Researcher: The target is UPF0102 protein HYW15_00700, from the Parcubacteria group.

Target sequence: MKTQKQVVGNIGEDLASMFLMKHGFKVIERNYRKKWGEIDIVAEKEGVLHFVEVKAISNPNFRPEDAMRAWKKQRLSRAIRTYLLDHKIPDETDFRIDIAAVFLDFLHKKARIRMLENVNL

Starting nanobody: QLQLVESGGGLVQPGGSLRLSCEASGFSISGLQFYWYRQAPGKQRELVAFINSGDGTLYADSVKGRFTISRDNAKNTVYLQMNSLRPEDTAIYYCVTERDLPGGSIFYWGKGTPVTVSS

The predicted pose of the binder on its target:
């Protein structure tokens, strides 16, 4: 059985997927996991791969940059390289990295998502 | 303020049908996209169906051919017609919509309508 924390995290990923779909993305894969890193969402828009990190945020007035941490960039970078190899995608292929910061308000049946697009590794 | 109220759930025999409604108030549904999702007790939430503002639709593989999402903008209501129901369709069904904000979105959903498929 999944833990309560895992259930809450999956809701954030579901909302991020809905946001992406509304904005013209095709969600290819979710929860790509390897020992050294993971990718929450792999999506495509206009022929460009997007690797999306989903971050749960406790502050309802958060700014997108509040979700950034340099440490996690290395883990994501490793997972991206593995993903490209696994799917035989050339290493020089252009891709984007986005962060979806999600605040969940279960009491009021709403959630707020903010996107930090095209972050650097 | 946008509110969504799901209705039409209940107890039904396997093979039966139900029609769920999602009535919006405080806002027009014209131009909005809608999602139906469901969650069984102790299970992960899953997307069931999607309808865009132009009546384009998408369905989860588990419900394709059995469920139909539709909208009636004049009644400010979105529907989910559920046919050939199975015990694994038992869940609370939620209607979800999304409003744009600068740099992001805000999502709204209702309290859900329970569906039980059991003999």
């Amino acid at each position: 059985m999944k833990t309560q924390k895992q259930v809450v995290g999956n809701i954030g990923e579901d909302l991020a997927s809905m946001f992406l779909m509304k904005h013209g993305f095709k969600v290819i894969e979710r929860n790509y996991r390897k020992k050294w890193g993971e990718i929450d969402i792999v999506a495509e828009k206009e022929g460009v791969l997007h690797f999306v990190e989903v971050k749960a945020i406790s502050n309802p007035n958060f700014r997108p940059e509040d979700a950034m941490r340099a440490w996690k960039k290395q883990r994501l970078s490793r997972a991206i390289r593995t993903y490209l190899l696994d799917h035989k995608i050339p290493d020089e292929t252009d891709f984007r990295i986005d962060i979806a910061a999600v605040f969940l308000d279960f009491l009021h049946k709403k959630a707020r998502i903010r996107m930090l697009e095209n972050v650097n590794l | 303020q946008l509110q969504l109220v799901e209705s039409g759930g209940g107890l039904v025999q396997p093979g039966g049908s139900l029609r769920l409604s999602c009535e919006a108030s405080g806002f027009s549904i014209s131009g909005l996209q809608f999602y139906w999702y469901r969650q069984a007790p102790g299970k992960q939430r899953e997307l069931v169906a999607f309808i865009n503002s132009g009546d384009g639709t998408l369905y989860a593989d588990s419900v394709k051919g059995r469920f139909t999402i539709s909208r009636d903008n004049a009644k400010n209501t979105v529907y989910l017609q559920m046919n050939s129901l199975r015990p694994e369709d038992t869940a609370i069904y939620y209607c979800v919509t999304e409003r744009d904000l600068p740099g992001g979105s805000i999502f709204y959903w209702g309290k859900g309508t329970p569906v039980t498929v059991s003999s």

Modeller: All structures and binding outcomes here are computer predictions, not measurements.

Researcher: What does F107M do? The binder's Phe107, in CDR3, nestles against target Leu15, Met18, Phe19 and Ile113, and shares a backbone hydrogen bond with Ala111.

Modeller: The modelled interaction gets weaker, so the start remains our reference, the best design so far, on which each mutant is built. No reliable pose emerges, but flexible methionine probably fills this hydrophobic patch less well than a ring.

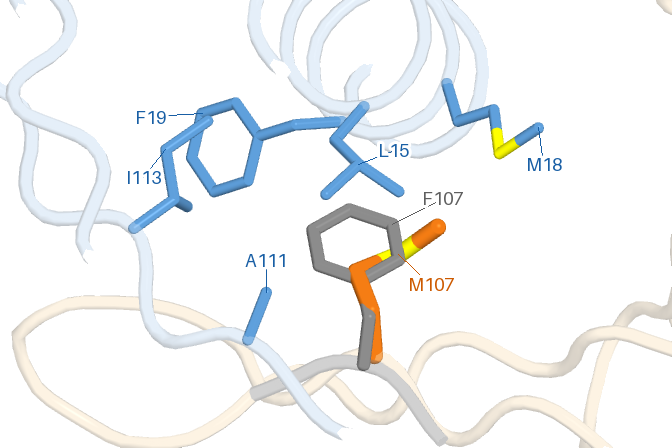
F107M overlaid on the reference pose, with the old side chain gray, the new one orange, and target Leu15, Met18, Phe19 and Ile113 blue. Only one of the repeated predictions is pictured each time, with dashes for its possible hydrogen bonds; some don't hold up in repeat predictions, and the text doesn't count them.

Researcher: And D100E, G103S, G104N and S105G together? In CDR3, Asp100 forms a salt bridge with target Lys22, Gly103 pairs backbones with target Met115, and Gly104 grazes the surface. Ser105 rests on target Phe19 and pairs backbones with Ile113.

Modeller: They weaken the modelled interaction. The binder's placement is uncertain, though moving glycines around may change how the loop bends.

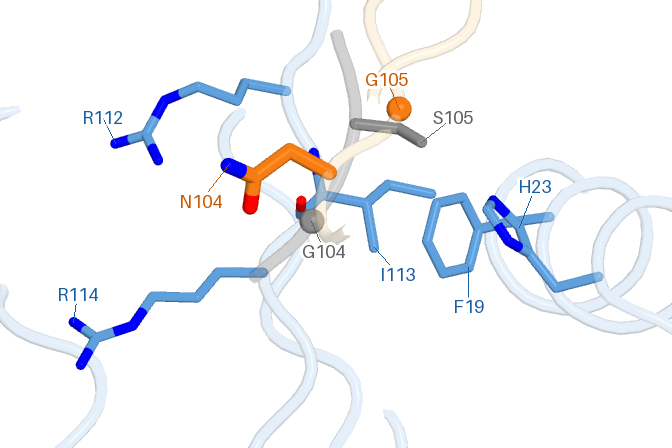
S105G and G104N near target Phe19, Ile113 and Arg114.

Researcher: What about F50M, L101D, S105K and F107I? Besides binder positions 105 and 107, these affect CDR2's Phe50, which has no steady contact, and CDR3's Leu101, which leans on target Arg112.

Modeller: The predicted interaction is weaker here too. With several swaps and no dependable structure, I cannot blame any one.

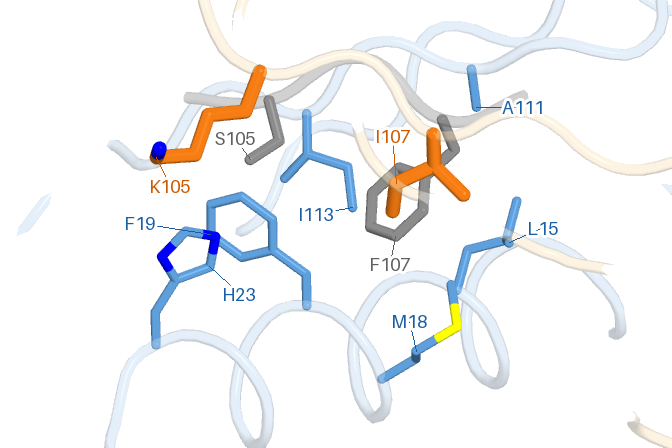
F107I and S105K beside target Leu15, Met18, Phe19 and Ile113.

Researcher: Suppose only the serine on target Phe19 changes, as S105Q?

Modeller: That suffices to weaken the modelled interaction. The new contacts are unresolved, but glutamine may be too long for the space.

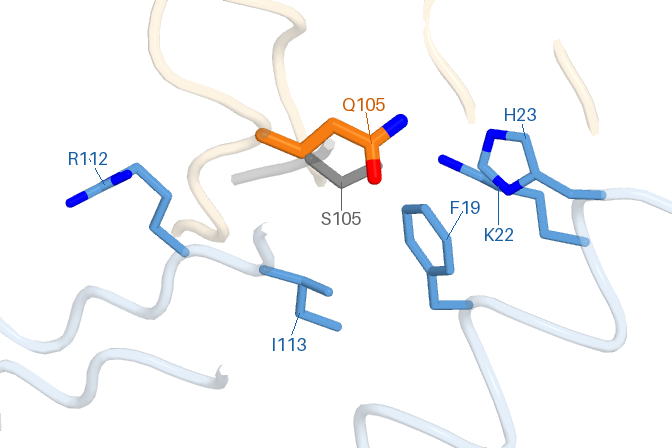
S105Q among target Phe19, Lys22, His23 and Ile113.

Researcher: And S105L, putting a hydrophobic side chain by that same target ring?

Modeller: Again the modelled interaction gets weaker, with no clear pose. Since polar and greasy replacements both lose, small size probably matters where the two backbones meet.

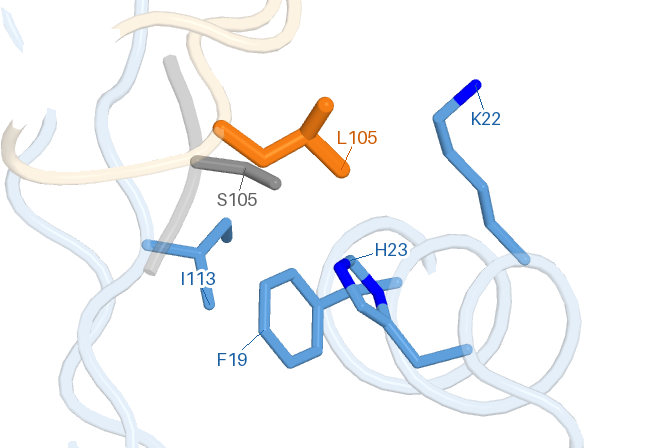
S105L with target Phe19, Lys22, His23 and Ile113.

Researcher: How does I106Y fare? Ile106, in CDR3, only brushes target Lys110, Ala111 and Arg112.

Modeller: The prediction is a weaker interaction. The mutant has no trustworthy pose, and those light contacts don't explain the loss.

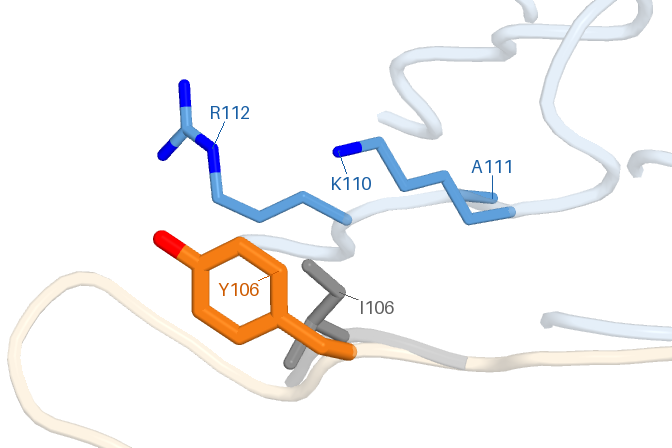
I106Y next to target Lys110, Ala111 and Arg112.

Researcher: What happens with E98I? Glu98, in CDR3, lies against target Lys22.

Modeller: The modelled interaction gets much stronger, and this mutant becomes the reference. Ile98 touches target Phe19 as well as Lys22. Binder Asp100 gains a hydrogen bond to target His23, while binder Arg45 and Leu101 stop packing against target Asp14 and Arg112, respectively. The glutamate makes no salt bridge despite the nearby lysine, so removing a partly buried, poorly compensated charge plausibly helps.

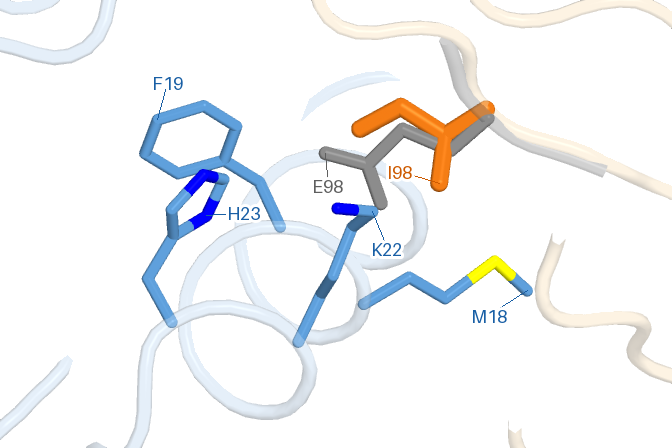
E98I facing target Met18, Phe19, Lys22 and His23.

Researcher: From there, consider Q33S, Y35F, D100N and I106T. In CDR1, Gln33 touches target Lys22, and Tyr35 sits on target Met18 and hydrogen-bonds to its backbone. Binder Asp100 holds target Lys22 and His23, and binder Ile106 now meets target Lys110 and Arg112.

Modeller: The modelled interaction weakens sharply, leaving no settled pose. Losing the tyrosine hydroxyl and the aspartate charge could each cost a polar contact, but neither is isolated.

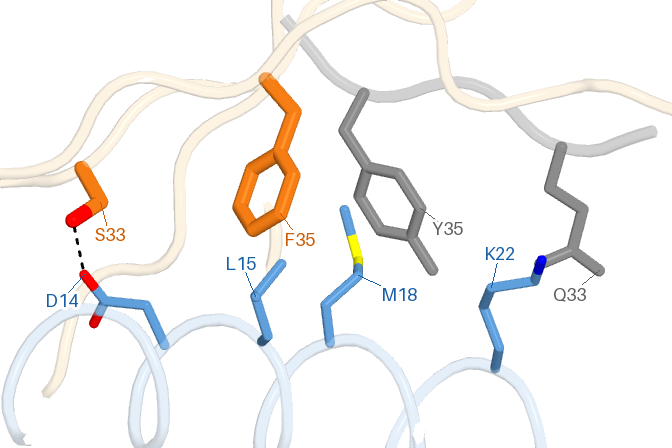
Y35F and Q33S near target Met18 and Lys22.

Researcher: What about Q33L, I98T, G103D and Y108F? Gln33 contacts target Lys22, and Ile98 target Phe19 and Lys22. Gly103's backbone now hydrogen-bonds to target Arg112, and CDR3's Tyr108 lies along target Lys110.

Modeller: Together they strengthen the modelled interaction, and all four enter the reference. Asp103 forms salt bridges with target Arg112 and Arg114. Binder Thr98 and Ser105 hydrogen-bond to target Lys22, while Leu33 and Phe108 keep their predecessors' partners. Binder Leu101 regains target Arg112, and Asp100 loses target His23. An acid between two arginines looks well matched, though its share of the gain is unknown.

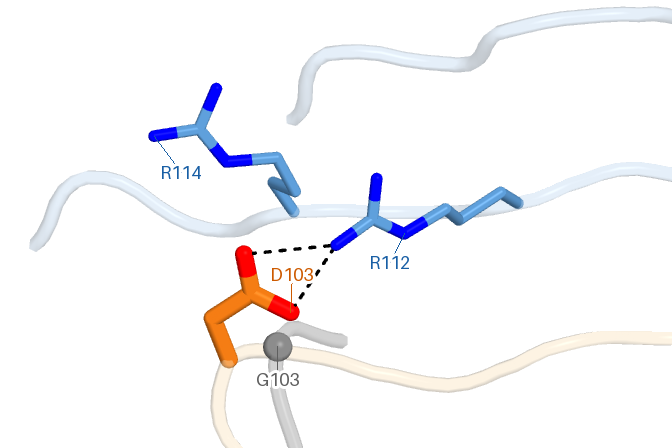
G103D with target Arg112 and Arg114.

Researcher: What does T98I do in this background? Thr98 both touches and hydrogen-bonds to target Lys22.

Modeller: It makes the modelled interaction much weaker, so threonine stays. Ile98 recovers target Phe19, and Asp100 its bond to target His23, but the threonine's hydrogen bond disappears, as does the bridge from binder Asp103 to target Arg114. Position 98 seems to prefer a neutral side chain, especially a small one that can bond to the lysine.

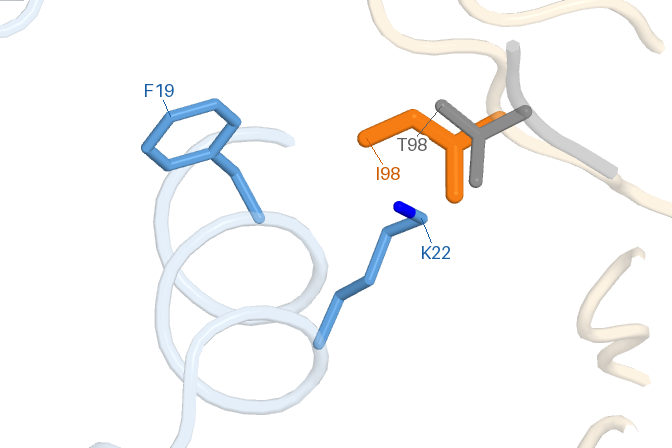
T98I beside target Phe19 and Lys22.

Researcher: And F107W, changing the ring that sits among target Leu15, Met18, Phe19 and Ile113?

Modeller: A far weaker interaction is predicted, without a reliable pose. Tryptophan may be too bulky. Taken with methionine, it suggests this patch selects for shape as well as hydrophobicity.

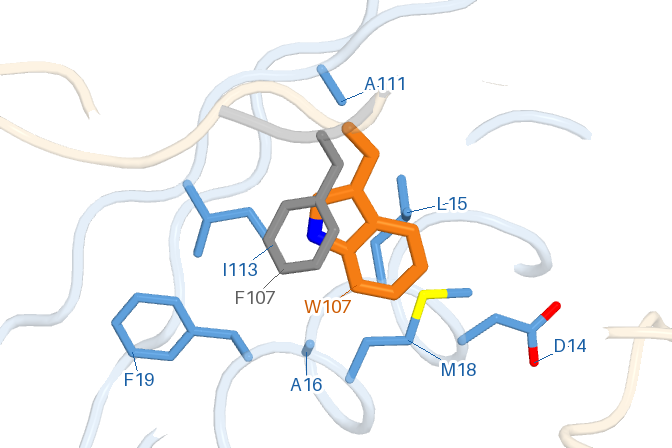
F107W overlaid on the reference pose, amid target Leu15, Met18, Phe19 and Ile113.

Researcher: Take F50A, R99E, G104Y and F107L. Phe50 now rests on target Met21. In CDR3, Arg99 skims target Lys22, Gly104 skims target Phe19 and Ile113, and Phe107 fills the hydrophobic patch.

Modeller: The modelled interaction gets much weaker, and the contacts cannot be placed. Losing the ring at 107 is a reasonable suspect, but the other swaps may contribute.

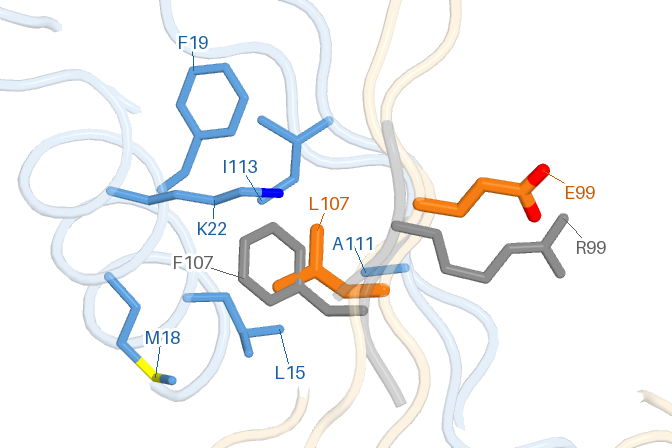
F107L and R99E near target Met18, Phe19, Lys22 and Ile113.

Researcher: How about Y35V alone? That tyrosine presses on target Met18 and bonds to its backbone.

Modeller: This greatly weakens the modelled interaction. Val35 still touches Met18 but lacks the hydrogen bond. Binder Leu47 also loses target Met21, and binder Thr98 and Ser105 lose their bonds to target Lys22. Tyrosine's reach and hydroxyl may keep the binder aligned on this helix.

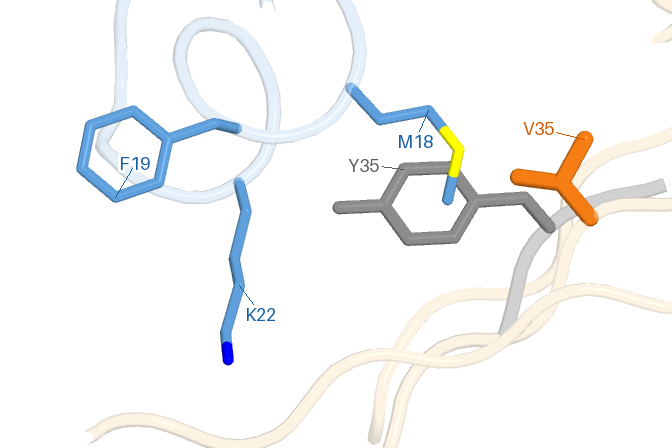
Y35V with target Met18, Phe19 and Lys22.

Researcher: And L58Y, T98E, F107L and F108E? CDR2's Leu58 hardly reaches target Met21, Thr98 bonds to target Lys22, Phe107 occupies its patch, and Phe108 lies on target Lys110.

Modeller: The predicted interaction comes out far weaker, with no convincing pose. The causes are inseparable, but adding acids near target lysines does not rescue this combination.

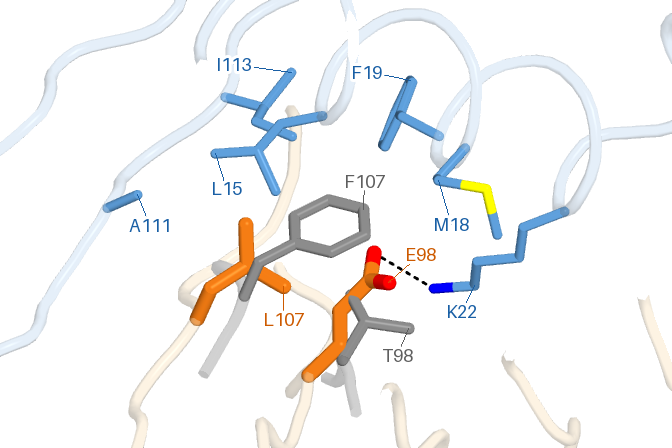
F107L and T98E by target Met18, Phe19, Lys22 and Ile113.

Researcher: What does F108Y do, returning the ring on target Lys110 to tyrosine?

Modeller: The modelled interaction gets stronger, making this the reference. Tyr108 lies against the same lysine, so the contacts don't explain the gain. Its hydroxyl may simply suit polar surroundings.

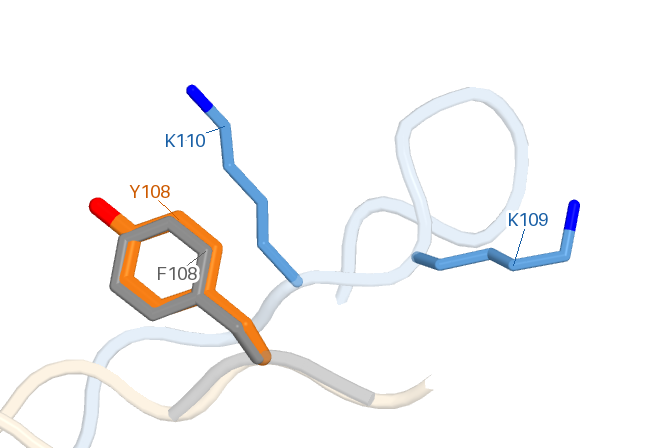
F108Y alongside target Lys109 and Lys110.

Researcher: What about Y35F, S105M, I106E and F107Y? Tyr35 contacts target Met18 and Met21, and Ser105 target Phe19, Lys22 and Ile113. Ile106 grazes the target strand, and Phe107 sits in the patch.

Modeller: They leave the modelled interaction much weaker, and the reference stands. The pose is uncertain, but crowding at 105, a missing hydroxyl at 35 or a buried one at 107 could all hurt.

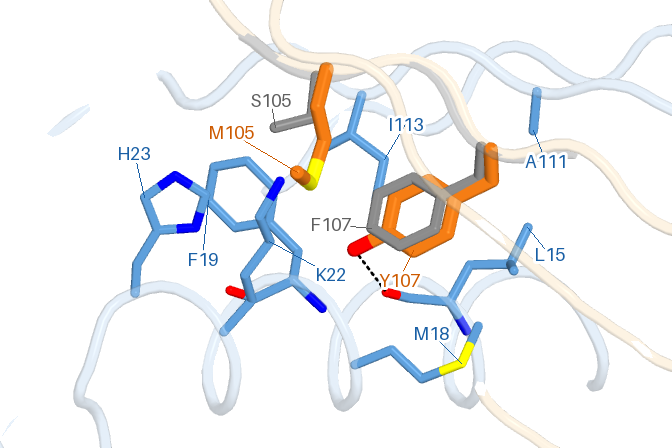
F107Y and S105M among target Leu15, Met18, Phe19, Lys22 and Ile113.

Researcher: Which design ranks highest overall?

Modeller: The one carrying Q33L, E98T and G103D relative to the start. Its modelled interaction is much stronger than the start's, with moderate confidence in the interface.

Its sequence: QLQLVESGGGLVQPGGSLRLSCEASGFSISGLLFYWYRQAPGKQRELVAFINSGDGTLYADSVKGRFTISRDNAKNTVYLQMNSLRPEDTAIYYCVTTRDLPDGSIFYWGKGTPVTVSS

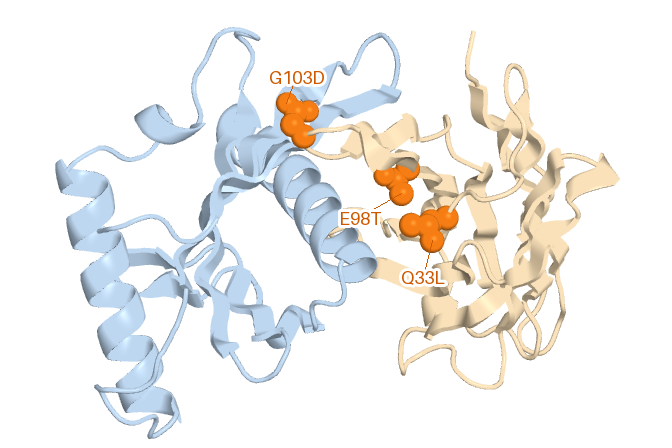
The whole final complex, with the target pale blue, the binder pale orange and side chains that differ from the start as orange spheres.

Researcher: So what does this target want from a binder?

Modeller: The predictions favor phenylalanine at binder position 107, against target Leu15, Met18, Phe19 and Ile113, with tyrosines at 35, bonding to target Met18's backbone, and 108, along target Lys110. Binder Ser105, Phe107 and Trp109 pair backbones with the target strand.

Around target Lys22, they favor small hydrogen-bonding side chains, binder Thr98 and Ser105, accompanied by Asp100's salt bridge. Binder Leu33 on that lysine and Asp103 facing target Arg112 and Arg114 are supported only as part of a combination.

They argue against methionine or tryptophan at binder position 107, larger side chains at 105, valine at 35, tyrosine at 106, and glutamate or isoleucine in place of threonine at 98.